The target is the CRISPR-associated endonuclease Cas2 from Candidatus Uhrbacteria, or possibly one domain of it. The site is a largely helical surface that includes a glycine-rich loop, and the binder is a 117-residue nanobody.

Target sequence: MTKRNEVFQEILDVITEGGGLLMEWMENPHALRRRIRGTIPSEEWDRLFADKRKKRALRRLRKKKWIENKQKGNEIVFDLSNDAVIEYLKLSISQVNLNTHHNETLVIFDIPEVARNARQRFRRLLKKLGFRQAQLSVWSSLKDISPQMHSLITVLGIQKWVNVYRAILLN

Starting nanobody: QVQLVESGGGLVQAGGSLRLSCAASGIDFSRYPRAWYRQDPGKQRALVARIYIFGVTDYDDSVKGRFTISRDNAKNTVHLQMNSLKPEDTAVYYCNALRRLSGVEYWGQGTQVTVSS

Predicted structure:
Amino acid sequence: MTKRNEVFQEILDVITEGGGLLMEWMENPHALRRRIRGTIPSEEWDRLFADKRKKRALRRLRKKKWIENKQKGNEIVFDLSNDAVIEYLKLSISQVNLNTHHNETLVIFDIPEVARNARQRFRRLLKKLGFRQAQLSVWSSLKDISPQMHSLITVLGIQKWVNVYRAILLN
Amino acid sequence: QVQLVESGGGLVQAGGSLRLSCAASGIDFSRYPRAWYRQDPGKQRALVARIYIFGVTDYDDSVKGRFTISRDNAKNTVHLQMNSLKPEDTAVYYCNALRRLSGVEYWGQGTQVTVSS
Repeated sequence: MTKRNEVFQEILDVITEGGGLLMEWMENPHALRRRIRGTIPSEEWDRLFADKRKKRALRRLRKKKWIENKQKGNEIVFDLSNDAVIEYLKLSISQVNLNTHHNETLVIFDIPEVARNARQRFRRLLKKLGFRQAQLSVWSSLKDISPQMHSLITVLGIQKWVNVYRAILLN
Repeated sequence: QVQLVESGGGLVQAGGSLRLSCAASGIDFSRYPRAWYRQDPGKQRALVARIYIFGVTDYDDSVKGRFTISRDNAKNTVHLQMNSLKPEDTAVYYCNALRRLSGVEYWGQGTQVTVSS
């Protein structure tokens, strides 16, 4: 894992555990999307970003619109973009070792034709995450990553069409 | 492989004290909120105490002033000091770590606390 990726992961690990964390639907007449809004005490935010590497990373993340933040009283209120959360989840998944203890992750979906662009994107993402296609709409991973996948489908707004299972292959 | 291992449970008389400990391996506990839960027979696990990564704590009302959650990041542990124990504190106590953004959650095997009158 690169040092840039380690710094990004550390920033998100720390800020998302500093206070309240809400998943909200963005009101958009053309799409429903969750966003992650959180809070962290201003003192802890300032301490975290006193580190020069983290301060540089924050500037990059703001420029990309991956993080937005404002001070509200003694707290920082921040928003994370879907892209930031997706990249964080990819990093979390990449660090999970293959599970020799038989827990697999199954993803089963029935995404309708009206949402075919979301279906195509989701398939490409599953491939990037190391899933193998078992059947047309049944994908599996030997990694025990069902929590990360559940968070991912929620961030993508496709949870009504996608089911994530922790499973054991008996054969 | 991630493991959370609890210790320090047992039988104690009402008014007594116990100190529960939980040691983690396979994860850096300093990057997780850590919690103690309890489970009564036939019920769901209920939060007893949580310590966030910045040291802020949260307690169930029934244990405030009697229980203290603490941590030692260098030893990769979390602890629950249980004072002024009552018979209603009798339960299995579980160590927990949860990272909210990924949903990644770990549980220990549980340790029995029994408080006799």

Every verdict on binding comes from a prediction, and the structures too are computed rather than measured. Numbering runs sequentially along each chain, not by an antibody scheme. Edits are always to the binder, and each trial is compared with the parent, the best design so far.

Problem 1. P33, in CDR1, rests against the target's E17. Is P33K an upgrade?

Solution. No, it is a large predicted downgrade, with no reliable binding pose. Lysine could in principle pair with E17, but the compact, rigid proline may matter more for shaping the loop.

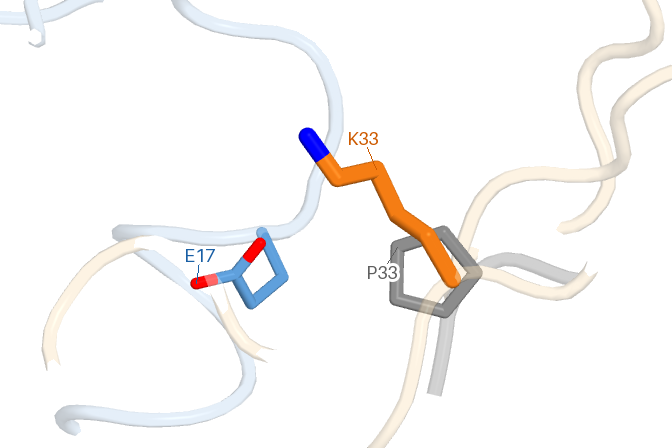
P33K and target E17, with the old side chain gray, the new one orange and target residues blue. Only one of the repeated predictions is pictured each time, with dashes for its possible hydrogen bonds; only those that persist from model to model count as bonds in the text.

Problem 2. R99, in CDR3, lies against the target's D13 and forms a salt bridge with it. Does R99H show enhanced affinity?

Solution. No, predicted affinity is greatly diminished, and the binder finds no convincing placement. Histidine is shorter and mostly neutral, so it probably cannot sustain the bridge.

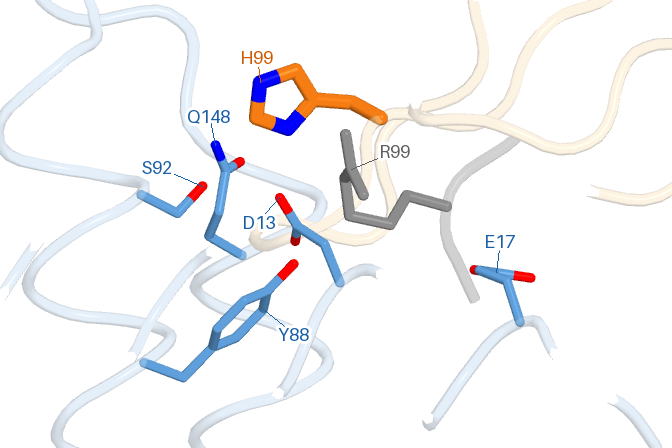
R99H, laid onto the parent's pose, with target D13, E17 and Y88.

Problem 3. I53, in CDR2, packs against the target's V14 and E17. How should I53H be ranked against the parent?

Solution. Below it in predicted binding. H53 only grazes V14 and E44. Despite small packing gains elsewhere, binder R31 and R100 lose their salt bridges to target D13 and E17. A polar ring seems to fit here less well than an aliphatic chain.

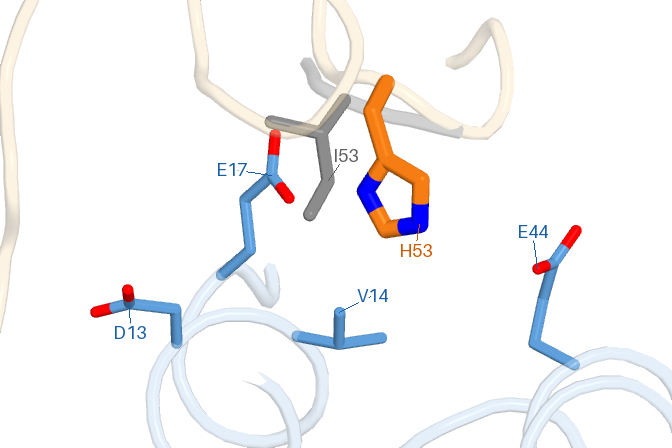
I53H with target D13, V14, E17 and E44.

Problem 4. L101, in CDR3, nestles among the target's T16, I36, V85 and Y88, while its backbone hydrogen-bonds to S151. Does L101Y weaken the interaction?

Solution. Yes, the predicted interaction weakens sharply, leaving no trustworthy pose. Tyrosine is probably too bulky for this mostly nonpolar pocket.

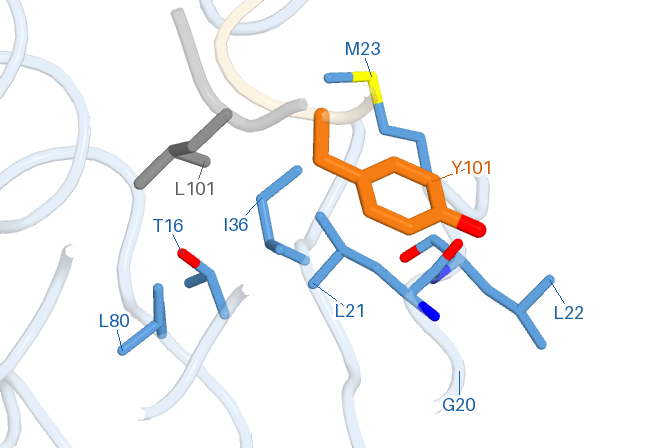
L101Y, laid onto the parent's pose, with target T16, L21 and I36.

Problem 5. L101 fills that pocket, and nearby G103 brushes the target's P147. Could L101I+G103S boost binding?

Solution. No, it is predicted to reduce binding greatly, and no pose is dependable. Isoleucine branches closer to the backbone than leucine, and serine restricts a turn more than glycine. Either could be responsible.

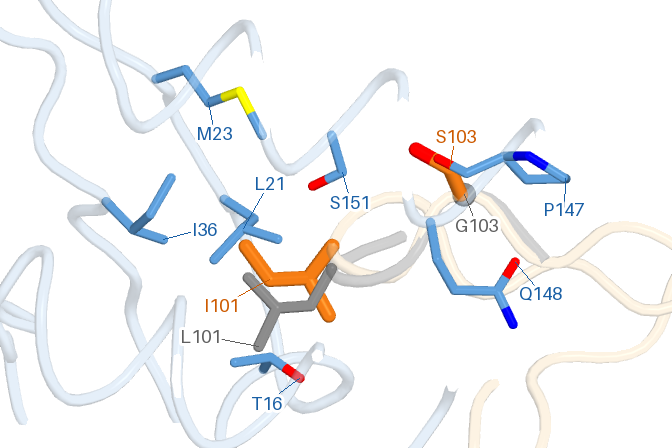
L101I+G103S, laid onto the parent's pose, with target T16, I36 and P147.

Problem 6. R100, in CDR3, hydrogen-bonds to the target's backbone at T16 and G19, touches L21 and forms a salt bridge with E17. Is R100E something I'd regret ordering?

Solution. No, it improves predicted binding. E100 gives up the bridge but stays against L21 and hydrogen-bonds to its backbone. Binder R99 gains contact with E17 and a bond to D13's backbone. Glutamate plausibly suits the loop's backbone NH groups while leaving the acidic residues to R99. This variant becomes the parent.

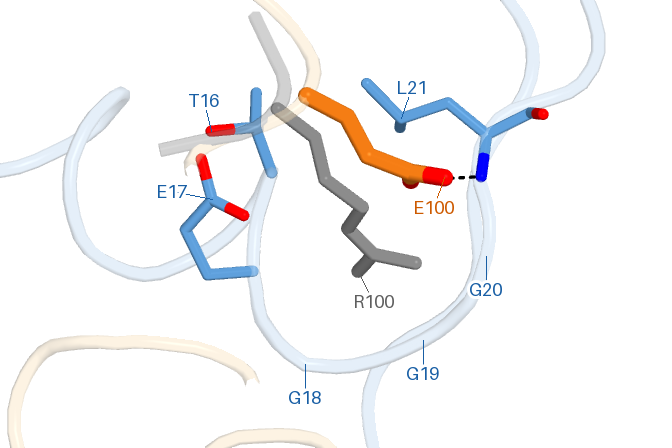
R100E with the target stretch from T16 to L21.

Problem 7. In CDR2, Y52 now lies along the target's E17 to G20, and F54 touches V14, I40 and E44. Is Y52R+F54N an upgrade?

Solution. No, a predicted downgrade. R52 keeps E17 and forms a salt bridge with E44, while N54 touches only E44. Binder I53, R99 and E100 each lose a hydrogen bond to the target's backbone. The new bridge apparently cannot repay the loss of both rings, though their shares are unknown.

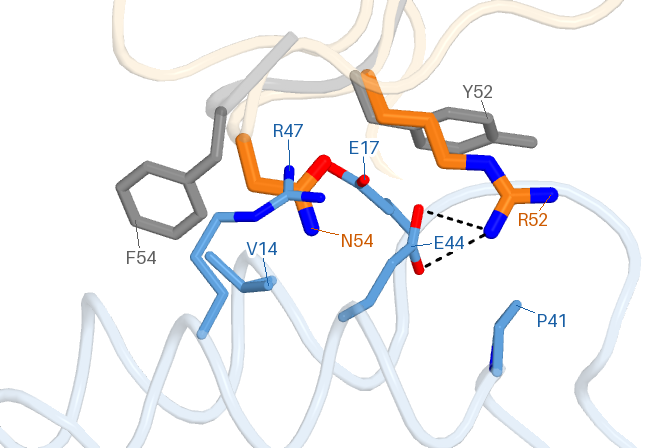
Y52R+F54N, with the parent laid onto the new pose, near target V14, E17 and E44.

Problem 8. I53 sits against the target's E17, sharing a backbone hydrogen bond, and E100 holds L21. Does I53R+E100R show enhanced affinity?

Solution. No, modelled affinity is much diminished. R53 contacts V14 and E44, R100 bonds to G19's backbone rather than L21's, and binder Y52 loses E17, G19 and G20. Undoing R100E probably explains part of the fall, but I53R is not tested alone.

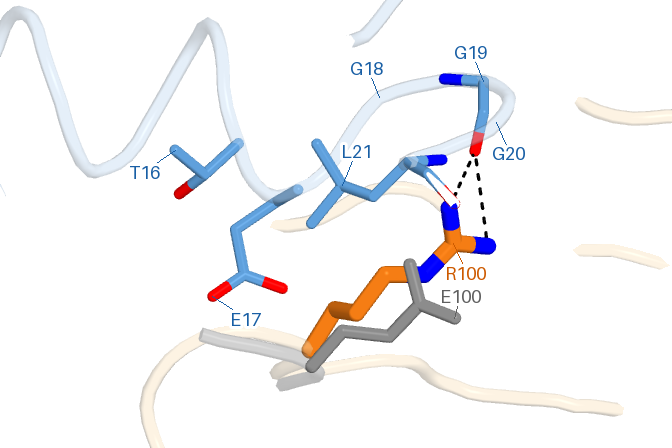
E100R with the target stretch from T16 to L21.

Problem 9. E100 bonds to the target's L21 backbone, and V104, in CDR3, skims P147 and Q148. How should E100K+V104I be ranked?

Solution. Far below the parent in predicted binding. The pose shifts, K100 lies against M23, I104 makes no lasting contact, and binder L101 loses L21. Lysine cannot accept a backbone hydrogen bond as glutamate can, a plausible cause, although V104I may contribute.

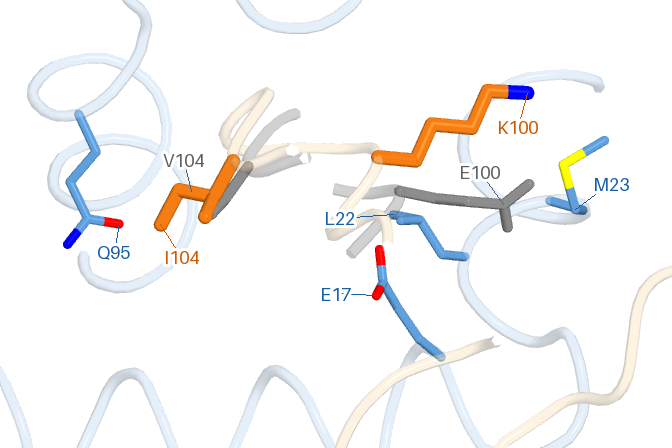
E100K+V104I, with the parent laid onto the new pose, near target E17, L22 and M23.

Problem 10. Y52 covers the target's glycine-rich loop, and R99 forms salt bridges with both D13 and E17. Does Y52N+R99Y weaken the interaction?

Solution. Yes, severely, in a prediction that yields no credible pose. The pair removes a broad packing surface and a positive charge at once, and either loss might suffice.

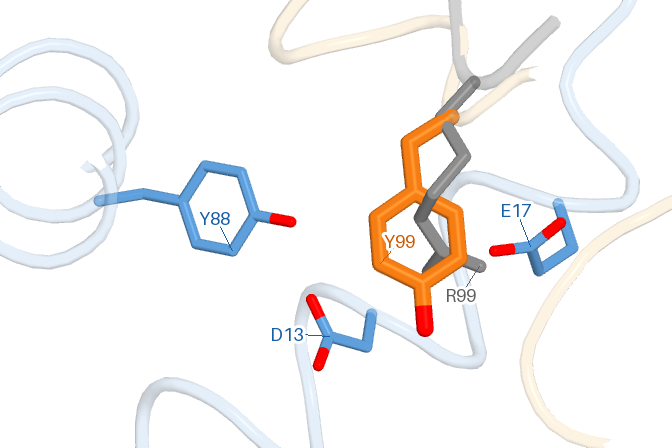
R99Y with target D13, E17 and Y88.

Problem 11. P33 rests on the target's E17, which L98, in CDR3, touches lightly. Could P33F+L98Y boost binding?

Solution. No, expected binding drops steeply, with no settled placement. Two added rings may crowd the space around E17, but their effects cannot be separated.

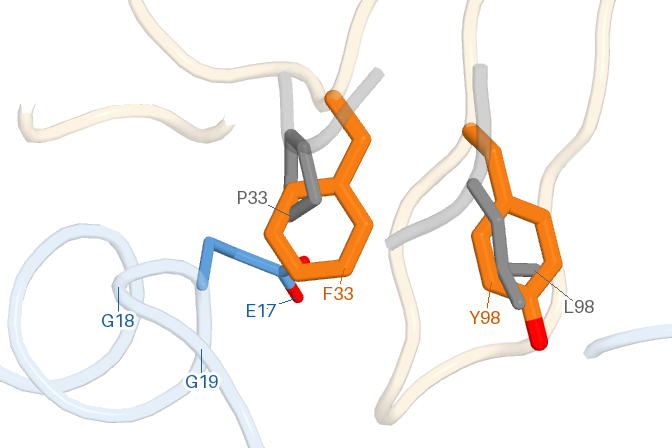
P33F+L98Y with target E17, G18 and G19.

Problem 12. E100 grips the target's L21, while V104 sits at the fringe by P147 and Q148. Is E100L+V104T something I'd regret ordering?

Solution. Probably, as predicted binding gets much worse and the pose is uncertain. Leucine's side chain cannot hydrogen-bond to the loop, which may explain this, though V104T is not ruled out.

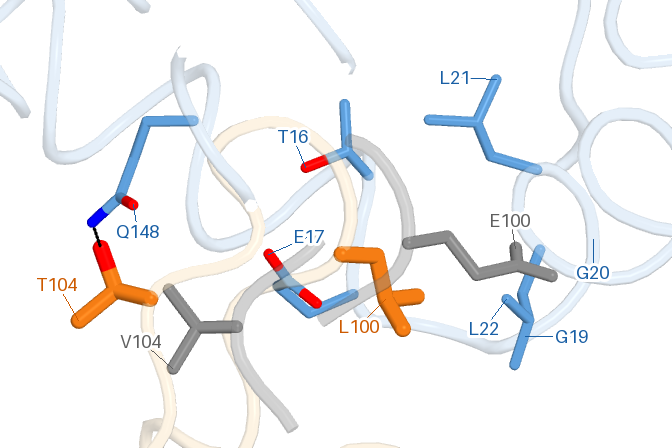
E100L+V104T with target E17, G20, L21 and Q148.

Problem 13. Y52 spans the target's E17 to G20. Is Y52N alone an upgrade?

Solution. No, a large predicted downgrade. N52 just brushes E17 and G18, and binder I53, R99 and E100 lose hydrogen bonds to the target's backbone, as in trial 7. The broad ring seems to steady neighbouring contacts. This edit could account for trial 10 by itself, so R99Y's effect remains unknown.

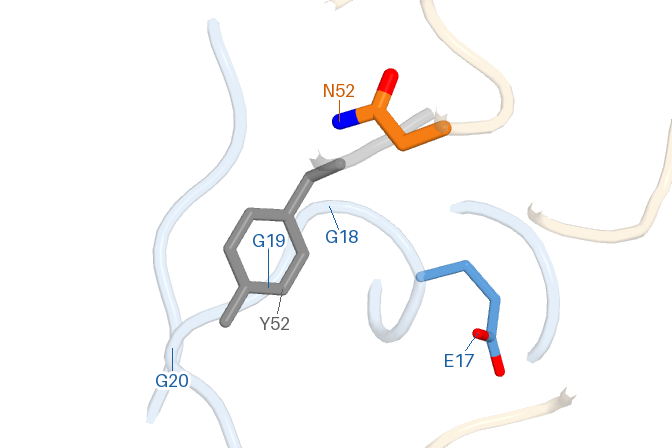
Y52N with target E17, G18, G19 and G20.

Problem 14. L101 currently sits among the target's T16, L21, V85 and Y88. Does L101N show enhanced affinity?

Solution. No, computed affinity is greatly diminished, with no reliable pose. Asparagine is near leucine in shape, so the likely cost is burying a polar amide among nonpolar groups.

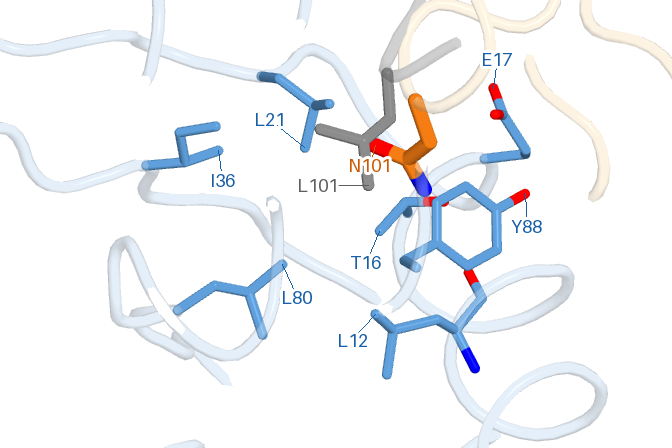
L101N, laid onto the parent's pose, with target T16, L21, I36 and Y88.

Problem 15. S102, in CDR3, meets the target only through a backbone hydrogen bond with Q148. How should S102E be ranked?

Solution. Above the parent in predicted binding. E102 keeps that bond, reaches Y88 and S92, and hydrogen-bonds to S92 and, through its own backbone, S151. Binder R99 gains a bond to Y88, though L101 loses L21. The added reach appears to outweigh the like charge of target E17 nearby. The new parent carries R100E+S102E.

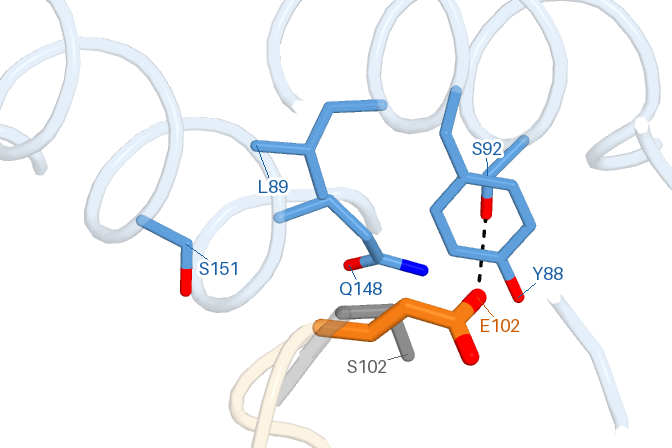
S102E with target Y88, S92, Q148 and S151.

Problem 16. In this parent, L101 contacts the target's T16, I36, V85 and Y88. Does L101Q weaken the interaction?

Solution. Yes, the modelled interaction weakens drastically, and no convincing pose emerges. A longer amide does not rescue the position, again suggesting that the pocket prefers hydrocarbon.

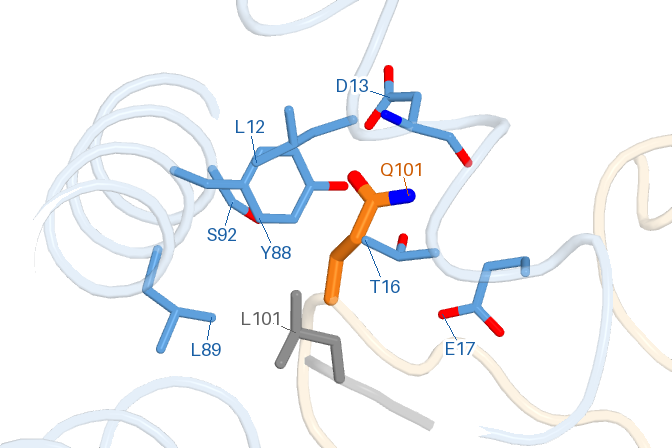
L101Q, laid onto the parent's pose, with target L12, T16 and Y88.

Problem 17. I53 packs and hydrogen-bonds with the target's E17, and F54 touches V14, G18, I40 and E44. Could I53L+F54Q boost binding?

Solution. Yes, it is predicted to boost binding. L53 lies across D13, V14 and E17, and Q54 against E44, R47 and L48. Their backbones hydrogen-bond to E17, E44 and R47. Binder Y52 leaves the glycines for P41 and E44, and V56 reaches E43. CDR2 seems to settle more fully against the helix bearing E44, though neither edit can be credited alone. Both are kept.

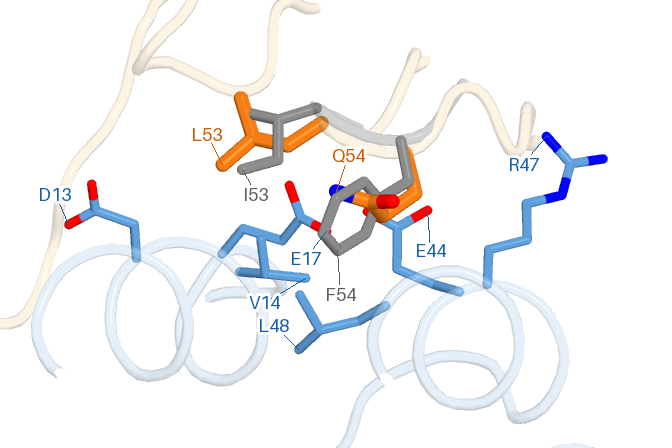
I53L+F54Q, with the parent laid onto the new pose, near target V14, E17, E44, R47 and L48.

The best design carries I53L+F54Q+R100E+S102E. Its predicted binding is far better than the starting nanobody's, and its interface is modelled with confidence.

Final sequence: QVQLVESGGGLVQAGGSLRLSCAASGIDFSRYPRAWYRQDPGKQRALVARIYLQGVTDYDDSVKGRFTISRDNAKNTVHLQMNSLKPEDTAVYYCNALRELEGVEYWGQGTQVTVSS

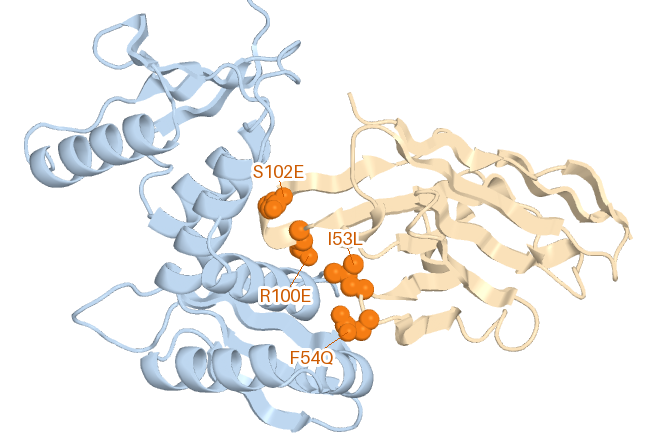
The final complex, with the target pale blue, the binder pale orange and the changed side chains as orange spheres.

The predictions favor a CDR3 with arginine at 99 for the target's D13, glutamate at 100 for the backbone of G20 and L21, leucine at 101 for the nonpolar pocket, and glutamate at 102 for Y88 and S92. In CDR2 they favor tyrosine at 52, an aliphatic chain at 53 and, alongside leucine there, glutamine at 54 facing E44 and R47. In CDR1 they favor keeping proline at 33 against E17, while the untested R31 bridges to D13.

They disfavor polar or bulky residues at 101, histidine at 53 or 99, and a small amide at 52. Although the site is rich in acidic residues, no variant that adds lysine or arginine improves predicted binding, so charge seems to help only where the side chain also fits its partner.